# Designing a minibinder for a Pcc1-like subunit

The target was the Pcc1-like subunit of the KEOPS complex from Halodesulfurarchaeum, or possibly one domain of it.

Target sequence: MHETTVELSYRSSDRAATIEAALRPEVGAIAGDRTTVSLDRAGAELELTVRASDPVALRAGQNTWLGLLEVAETVQTIR

Starting binder, 83 residues: MPNRPEYMPIDIIEEESGVKLIIEIYFPDEGLFIRIENNVDNLEEADEFKDDILEFLSSRITEPVEVFIKQGNREETITLEPQ

Modelled complex:
């Protein structure tokens, strides 16, 4: 079993919703044969889950999504 | 303004079916709390994921942060340096 869950608690629900909107289009586009990705929001909290069949696939998926998260946060912080 | 987390606890928990790695970090200037949990097969994998996450976080911090690692009865403190 190989899984990474990233839980983020933002300052506000508006912030969390903005980050969710930036990430949502990538969820279906990046999921591959060896990985699945889900993204859920509840108020100011965002949860990203990456599941994989093996540790190599999980590390690649984790690194990709942490990178996407950082880019989304950087772009949206300018506002 | 520098992004200065106050602390970074890391828990490594052995379970019957595998190993859980939990990393928590709070960025007070942003008001952002992040919790990362890995479920993997063994301690070697957990250590590899821990190193990957710490390398990622090192590019996000601007000053050294103390990391508090707990594994069973062992406790360790290391310093994460900015890149």
């Amino acid at each position: 079993m190989h899984e990474t869950t990233v839980e983020l608690s933002y300052r506000s629900s508006d912030r969390a919703a903005t980050i969710e909107a930036a990430l949502r289009p990538e969820v279906g586009a990046i999921a591959g044969d060896r990985t699945t990705v889900s993204l859920d929001r509840a108020g100011a909290e965002l949860e990203l889950t990456v599941r994989a069949s093996d540790p190599v696939a999980l590390r690649a998926g984790q690194n990709t999504w942490l990178g996407l998260l950082e880019v989304a946060e950087t772009v949206q912080t300018i506002r | 303004m520098p992004n200065r987390p106050e602390y970074m606890p890391i828990d490594i928990i052995e379970e019957e079916s595998g190993v859980k790695l939990i990393i928590e970090i709070y960025f007070p200037d942003e008001g952002l709390f992040i919790r990362i949990e890995n479920n993997v097969d063994n301690l070697e994998e957990a250590d590899e994921f821990k190193d990957d996450i710490l390398e990622f976080l090192s590019s996000r911090i601007t000053e050294p942060v103390e990391v508090f690692i707990k594994q069973g009865n062992r406790e360790e403190t290391i310093t994460l340096e900015p890149q």

The site combined the target's N-terminal strand, roughly H2 to S9, with a helical surface from P55 to E73. The binder's third strand paired with that strand, while its first helix lay against the helical surface. Nothing was measured: all structures and binding effects here are model predictions. Below, residues belong to the binder unless labelled as the target's.

## Trial 1

F33R replaced a strand residue whose backbone hydrogen-bonded to target S9. The edit was predicted to be tolerated, and the starting design remained the current lead. Arginine kept the bond, which needs no particular side chain.

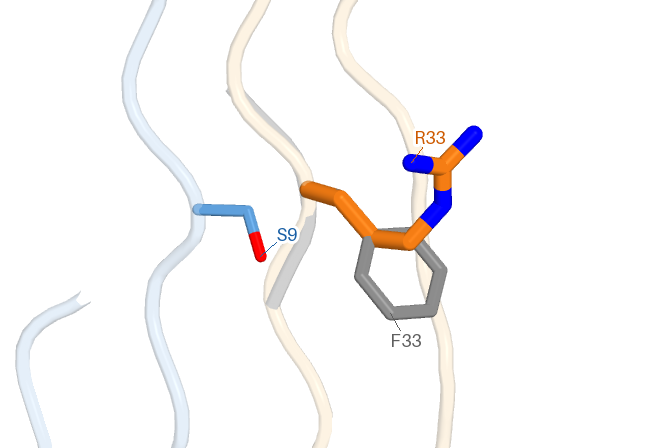
F33R near target S9, with the old side chain gray, the new one orange and the target blue. Here and below, any dashes link polar atoms that lie close in one sampled model; some don't hold up in repeat predictions, and the text doesn't count them.

## Trial 2

L32N/F33L/D52H altered leucine's packing against target L8 and Y10, the residue paired with target S9, and a salt bridge to target R59. The variant scored far below the current lead. L33 stayed paired, but N32 lost target L8 and H52 merely rested against target R59. Lost hydrophobic contact and lost charge pairing may both have contributed.

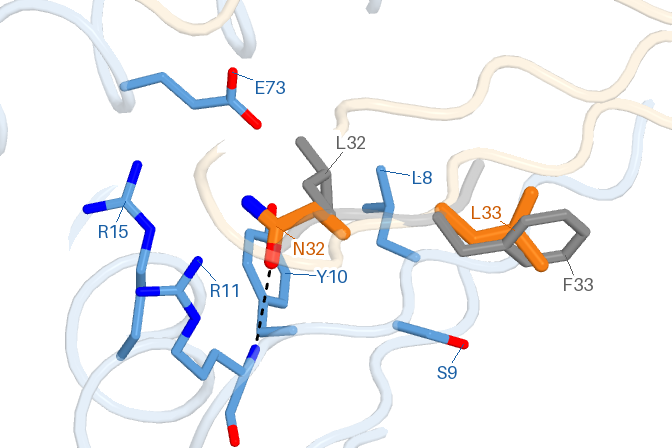
L32N and F33L near target L8, S9 and Y10.

## Trial 3

N39K changed the residue paired through its backbone with target E3. Predicted binding was essentially unchanged. Lysine kept the pairing and touched that glutamate, but formed no salt bridge despite the opposite charges.

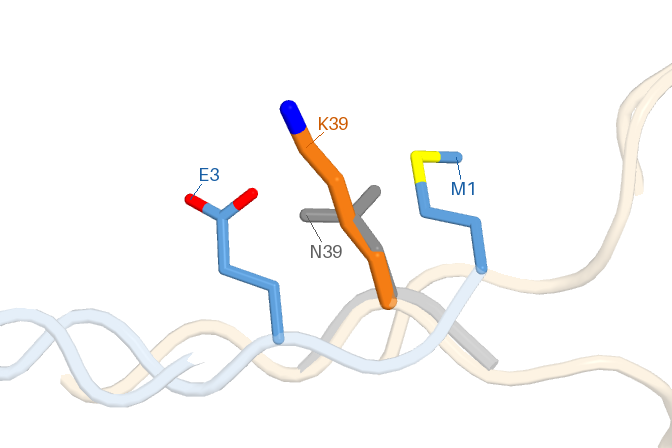
N39K near target M1 and E3.

## Trial 4

E37M removed a charge from the backbone partner of target T5. This design scored level with the current lead. Methionine kept the hydrogen bonding, suggesting that the acidic group had added little.

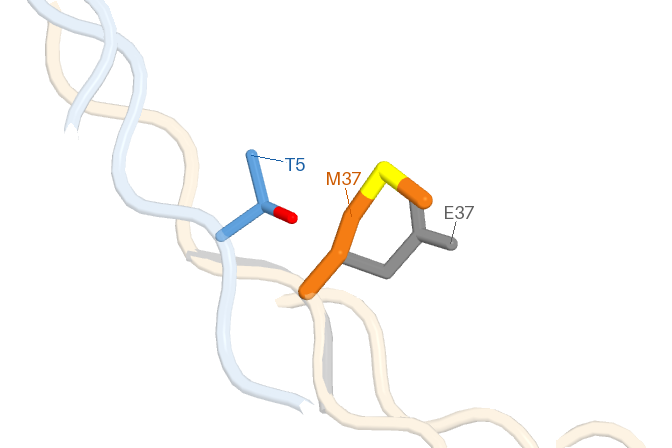
E37M near target T5.

## Trial 5

L32F/R35M/F49I changed the contact with target L8 and Y10, a salt bridge to target E7, and helix packing against target L58, R59 and Q62. Together, the edits were predicted to be tolerated. F32 kept both partners and added target S9, M35 lay against target E7, and I49 reached only target L58. The salt bridge was apparently dispensable here, though gains could have masked losses.

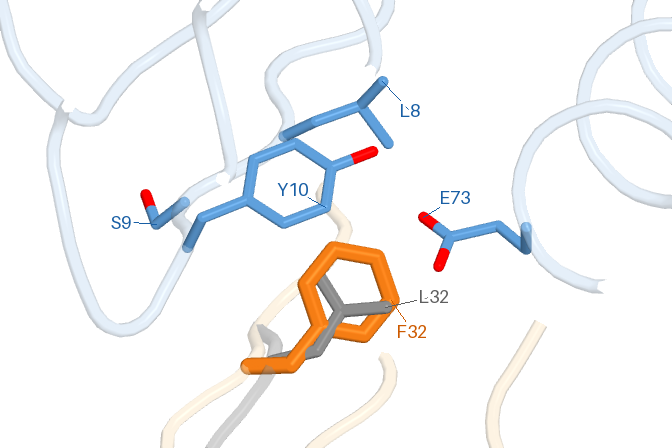
L32F near target L8, S9 and Y10.

## Trial 6

E37S shortened the side chain opposite target T5. It was neither a better nor a poorer predicted binder. Serine preserved the pairing as methionine had, so this position probably contributed mainly its backbone.

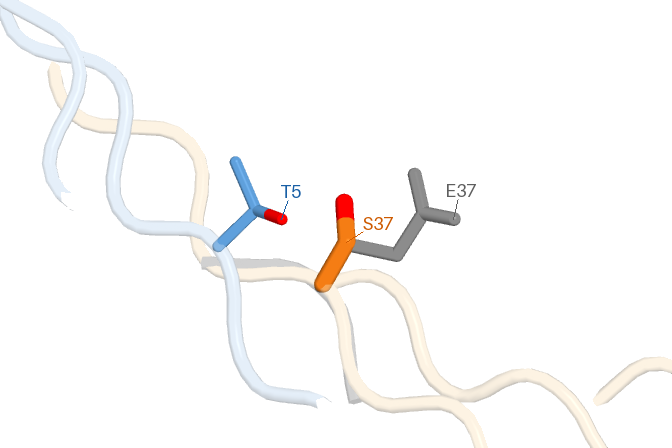
E37S near target T5.

## Trial 7

E30P/I36T/E37M altered a loop residue hydrogen-bonded to target R11, an isoleucine against target V6, and the partner of target T5. The combination was predicted to destabilize the complex. All three contacts survived, but D29 lost its bond to target R11 and L32 lost target L8. Since E37M alone had been neutral, suspicion fell on the rigid proline or the more polar threonine.

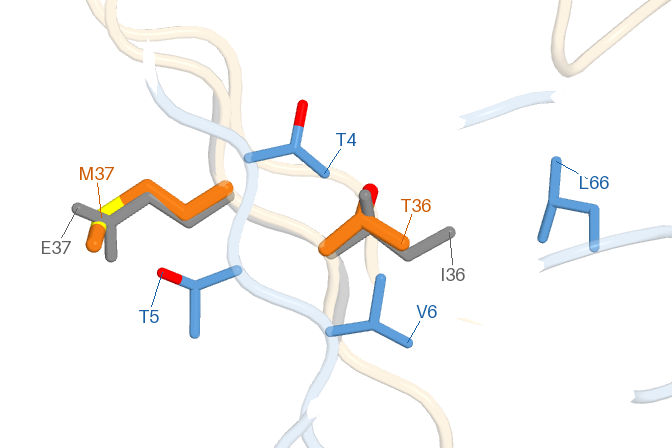
I36T and E37M near target T5, V6 and L66.

## Trial 8

D29N neutralized a loop residue whose backbone bonded to target R11. The design scored about the same as the current lead. Asparagine kept that bond, and the charge seemed unnecessary.

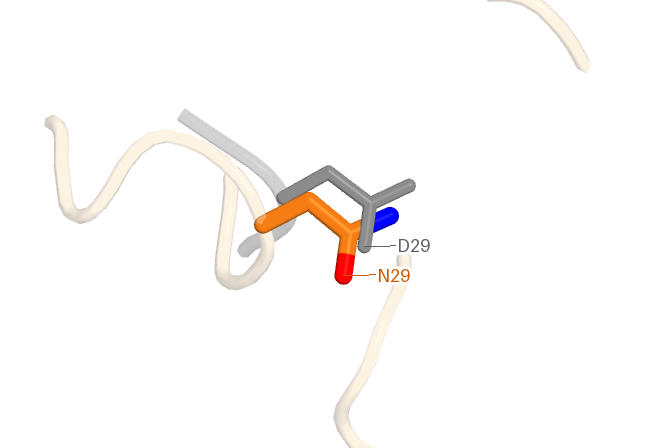
D29N, with no target residue close enough to be drawn.

## Trial 9

L32Y/F33H/E45T changed the packing against target L8 and Y10, the partner of target S9, and a helix glutamate that bonded to target H2 and touched target P55. No clear change in binding was predicted. Y32 retained its hydrophobic contacts and hydrogen-bonded to target E73, H33 stayed paired, and T45 only grazed target P55. Position 32 again accommodated a ring, perhaps offsetting the loss at 45.

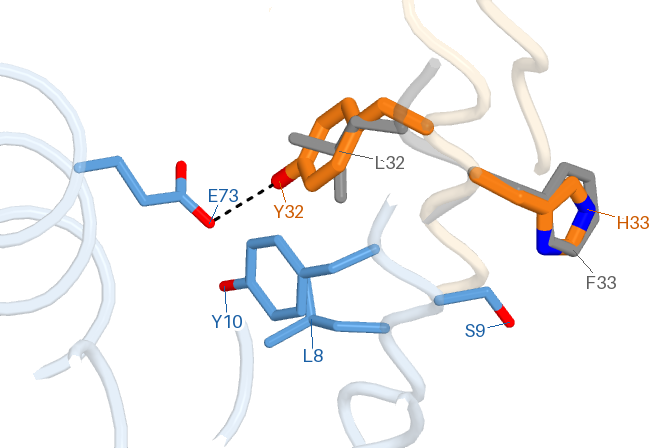
L32Y and F33H near target L8, S9, Y10 and E73.

## Trial 10

G31K/I34L/F56Q edited the backbone partner of target R11 and the residues resting against target L8 and L66. The set was predicted to be tolerated. K31 and L34 kept their partners, while Q56 still touched target L66 and bonded to the backbone of target N63. That gain may have balanced the bonds D29 and E30 lost to target R11.

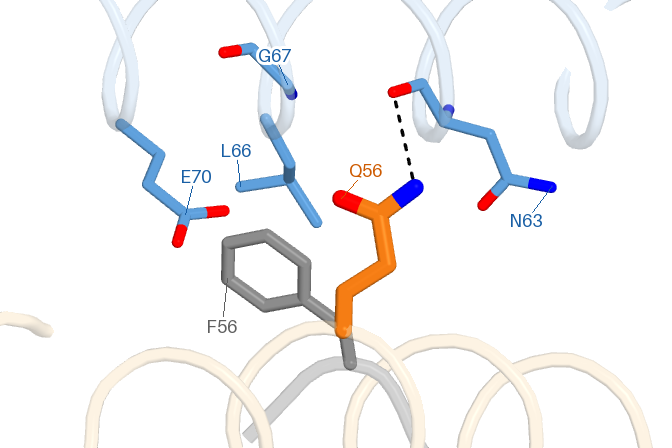
F56Q near target N63, L66 and E70.

## Trial 11

F33I/R35F/F56L replaced the partner of target S9, the arginine bridging to target E7, and the ring against target L66. This was a far poorer predicted binder. Strand pairing held and L56 still touched target L66, but the salt bridge vanished, as did links from E30 to target R11 and R60 to target E73. R35M had also removed the bridge, so side-chain shape or accumulated losses may have mattered more than charge.

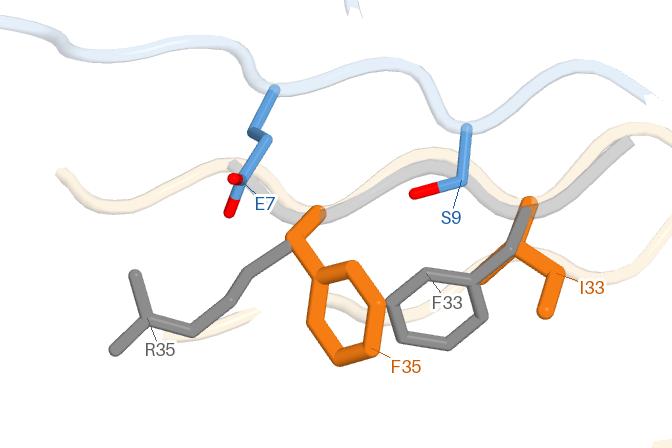
R35F and F33I near target E7 and S9.

## Trial 12

M1S changed the binder's first residue, which had no lasting contact with the target. The variant scored above the current lead and replaced it. Serine made no steady contact either, leaving the gain unexplained.

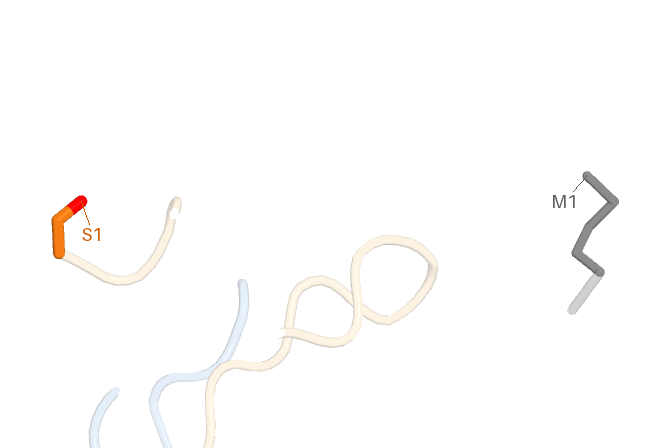
M1S, with the old binder overlaid on the new pose and no target residue close enough to be drawn.

## Trial 13

N38D/F49L/F56W changed an asparagine bonded to target T4 and Q62, a ring against target L58, R59 and Q62, and another against target L66 and E70. The edits were predicted to stabilize the complex, and all three entered the current lead alongside M1S.

D38 kept target T4, and L49 kept target R59 and Q62. W56 packed against target L66 and hydrogen-bonded to its backbone and to target E70. Nearby, D52 gained a bond to target N63. Tryptophan offers both a broad nonpolar face and a hydrogen-bond donor, which plausibly suited this mixed surface, although no edit was tested alone.

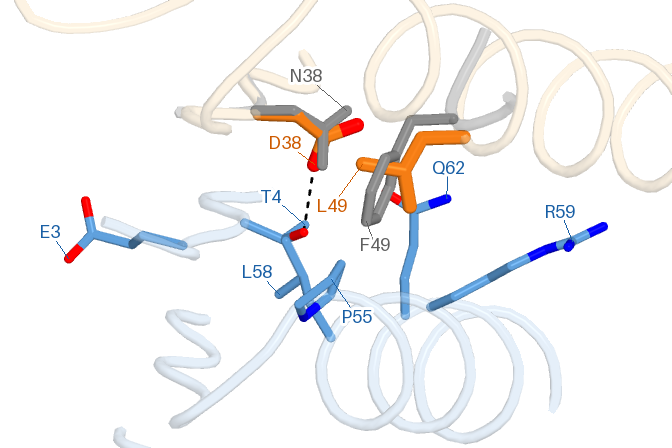
F49L and N38D near target T4, L58, R59 and Q62.

## Trial 14

D38T replaced the aspartate that touched and hydrogen-bonded to target T4. It scored on a par with the current lead. Threonine also made the bond, suggesting that a small polar group sufficed without a charge.

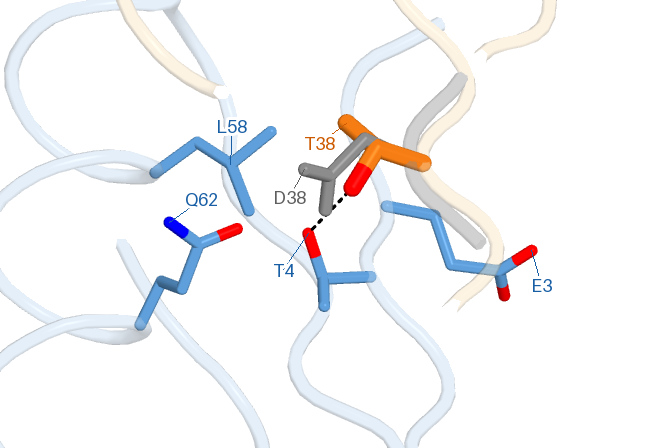
D38T near target T4, L58 and Q62.

## Trial 15

L32D/R35I/R60P altered the packing against target L8 and Y10 and the salt bridges to target E7 and E73. The design was expected to be a much weaker binder. D32 bonded to the backbone of target R11 but, like N32, lost target L8, and both bridges disappeared. A small polar residue probably suited this hydrophobic patch poorly, and proline may also have disturbed the helix.

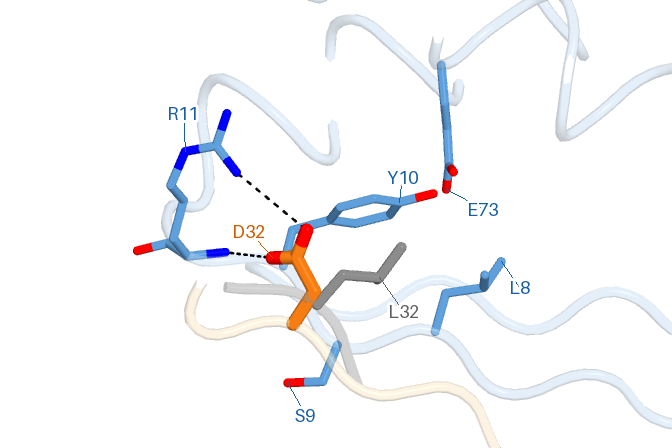
L32D near target L8, Y10 and R11.

## Trial 16

R35L/I36M/D52T changed the bridge to target E7, the contact with target V6, and the aspartate engaging target R59 and N63. The combination was predicted to be damaging. L35 lay against target E7 and M36 additionally reached target L66, but T52 hardly met its partners, and W56 lost its bond to target E70. The added packing apparently could not replace those polar interactions.

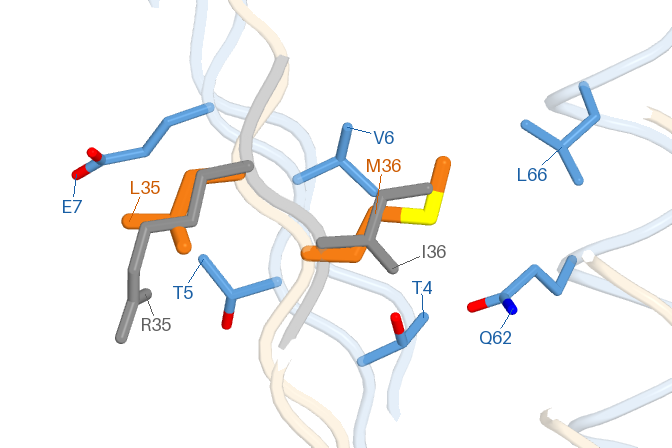
I36M and R35L near target V6, E7 and L66.

## Trial 17

I36V/V40A/L49M edited hydrophobic residues touching, in turn, target V6, target H2, and target R59 and Q62. The variant scored far below the current lead. V36 kept its partner and M49 exchanged target Q62 for L58, while A40 lost contact and E45 stopped bonding to target H2. Trimming two side chains may have loosened the packing along the strand.

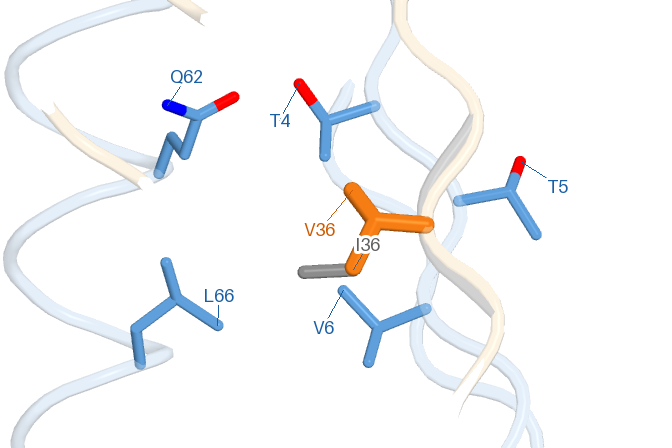
I36V near target V6, Q62 and L66.

## Trial 18

G31S/R35F/V40N changed the partner of target R11, the bridge to target E7, and the valine against target H2. These edits were predicted to destabilize the complex severely. The strand slipped by two residues, pairing S31 with target S9 and F35 with target T5, while N40 only brushed target H2 and P55. Losing side-chain contacts at 35 and 40 may have removed what held the register, since backbone bonds can form in several alignments.

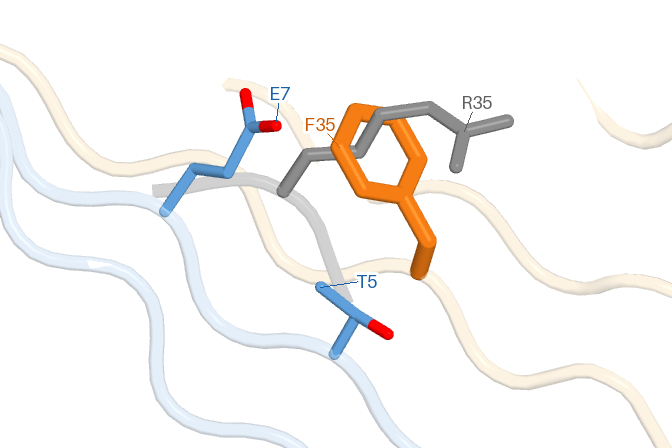
R35F near target T5 and E7, with the old binder overlaid on the new pose.

## Trial 19

S59E replaced a binder helix serine that only grazed target E70. The edit was predicted to be tolerated but did not displace the current lead. E59 made no steady contact, W56 lost its bond to target E70, and R60 switched from target E73 to E70. These peripheral interactions seemed able to rearrange at little net cost.

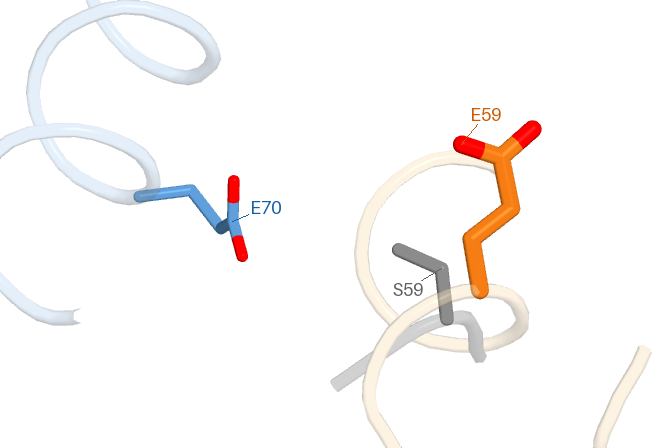
S59E near target E70.

## What this target wants from a binder

The best design carried M1S/N38D/F49L/F56W. It was a far better predicted binder than the start, with a confidently modelled interface.

Final sequence: SPNRPEYMPIDIIEEESGVKLIIEIYFPDEGLFIRIEDNVDNLEEADELKDDILEWLSSRITEPVEVFIKQGNREETITLEPQ

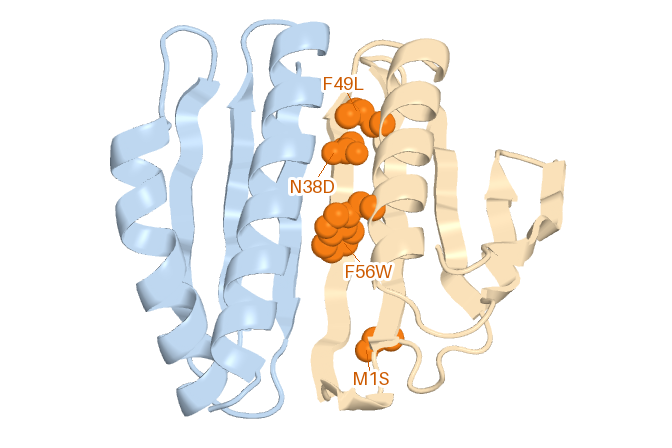
The final complex, with the target pale blue, the binder pale orange and the side chains that differ from the start as orange spheres.

The predictions favored a strand paired in register with target E3 through R11. Its backbone partners at 37 and 39 accepted different side chains, and 33 accepted arginine. Between them, the favored pattern was a large hydrophobic or aromatic residue at 32, isoleucine or leucine at 34, isoleucine at 36, a small hydrogen-bonding residue at 38 and valine at 40. Position 35 did best with arginine facing target E7, although methionine was tolerated in one combination.

On the helix, the predictions favored aspartate at 52 for target R59 and N63, leucine at 49, and tryptophan at 56 for target L66 and E70. E48 and R60 supplied further salt bridges, and I53 packed against target Q62.

The changes to avoid were small polar residues at 32, branched or aromatic replacements at 35, substitutions at 36, 40 or 52, and proline at 30 or 60. Each appeared only alongside other edits, so these warnings remain inferences from the predictions.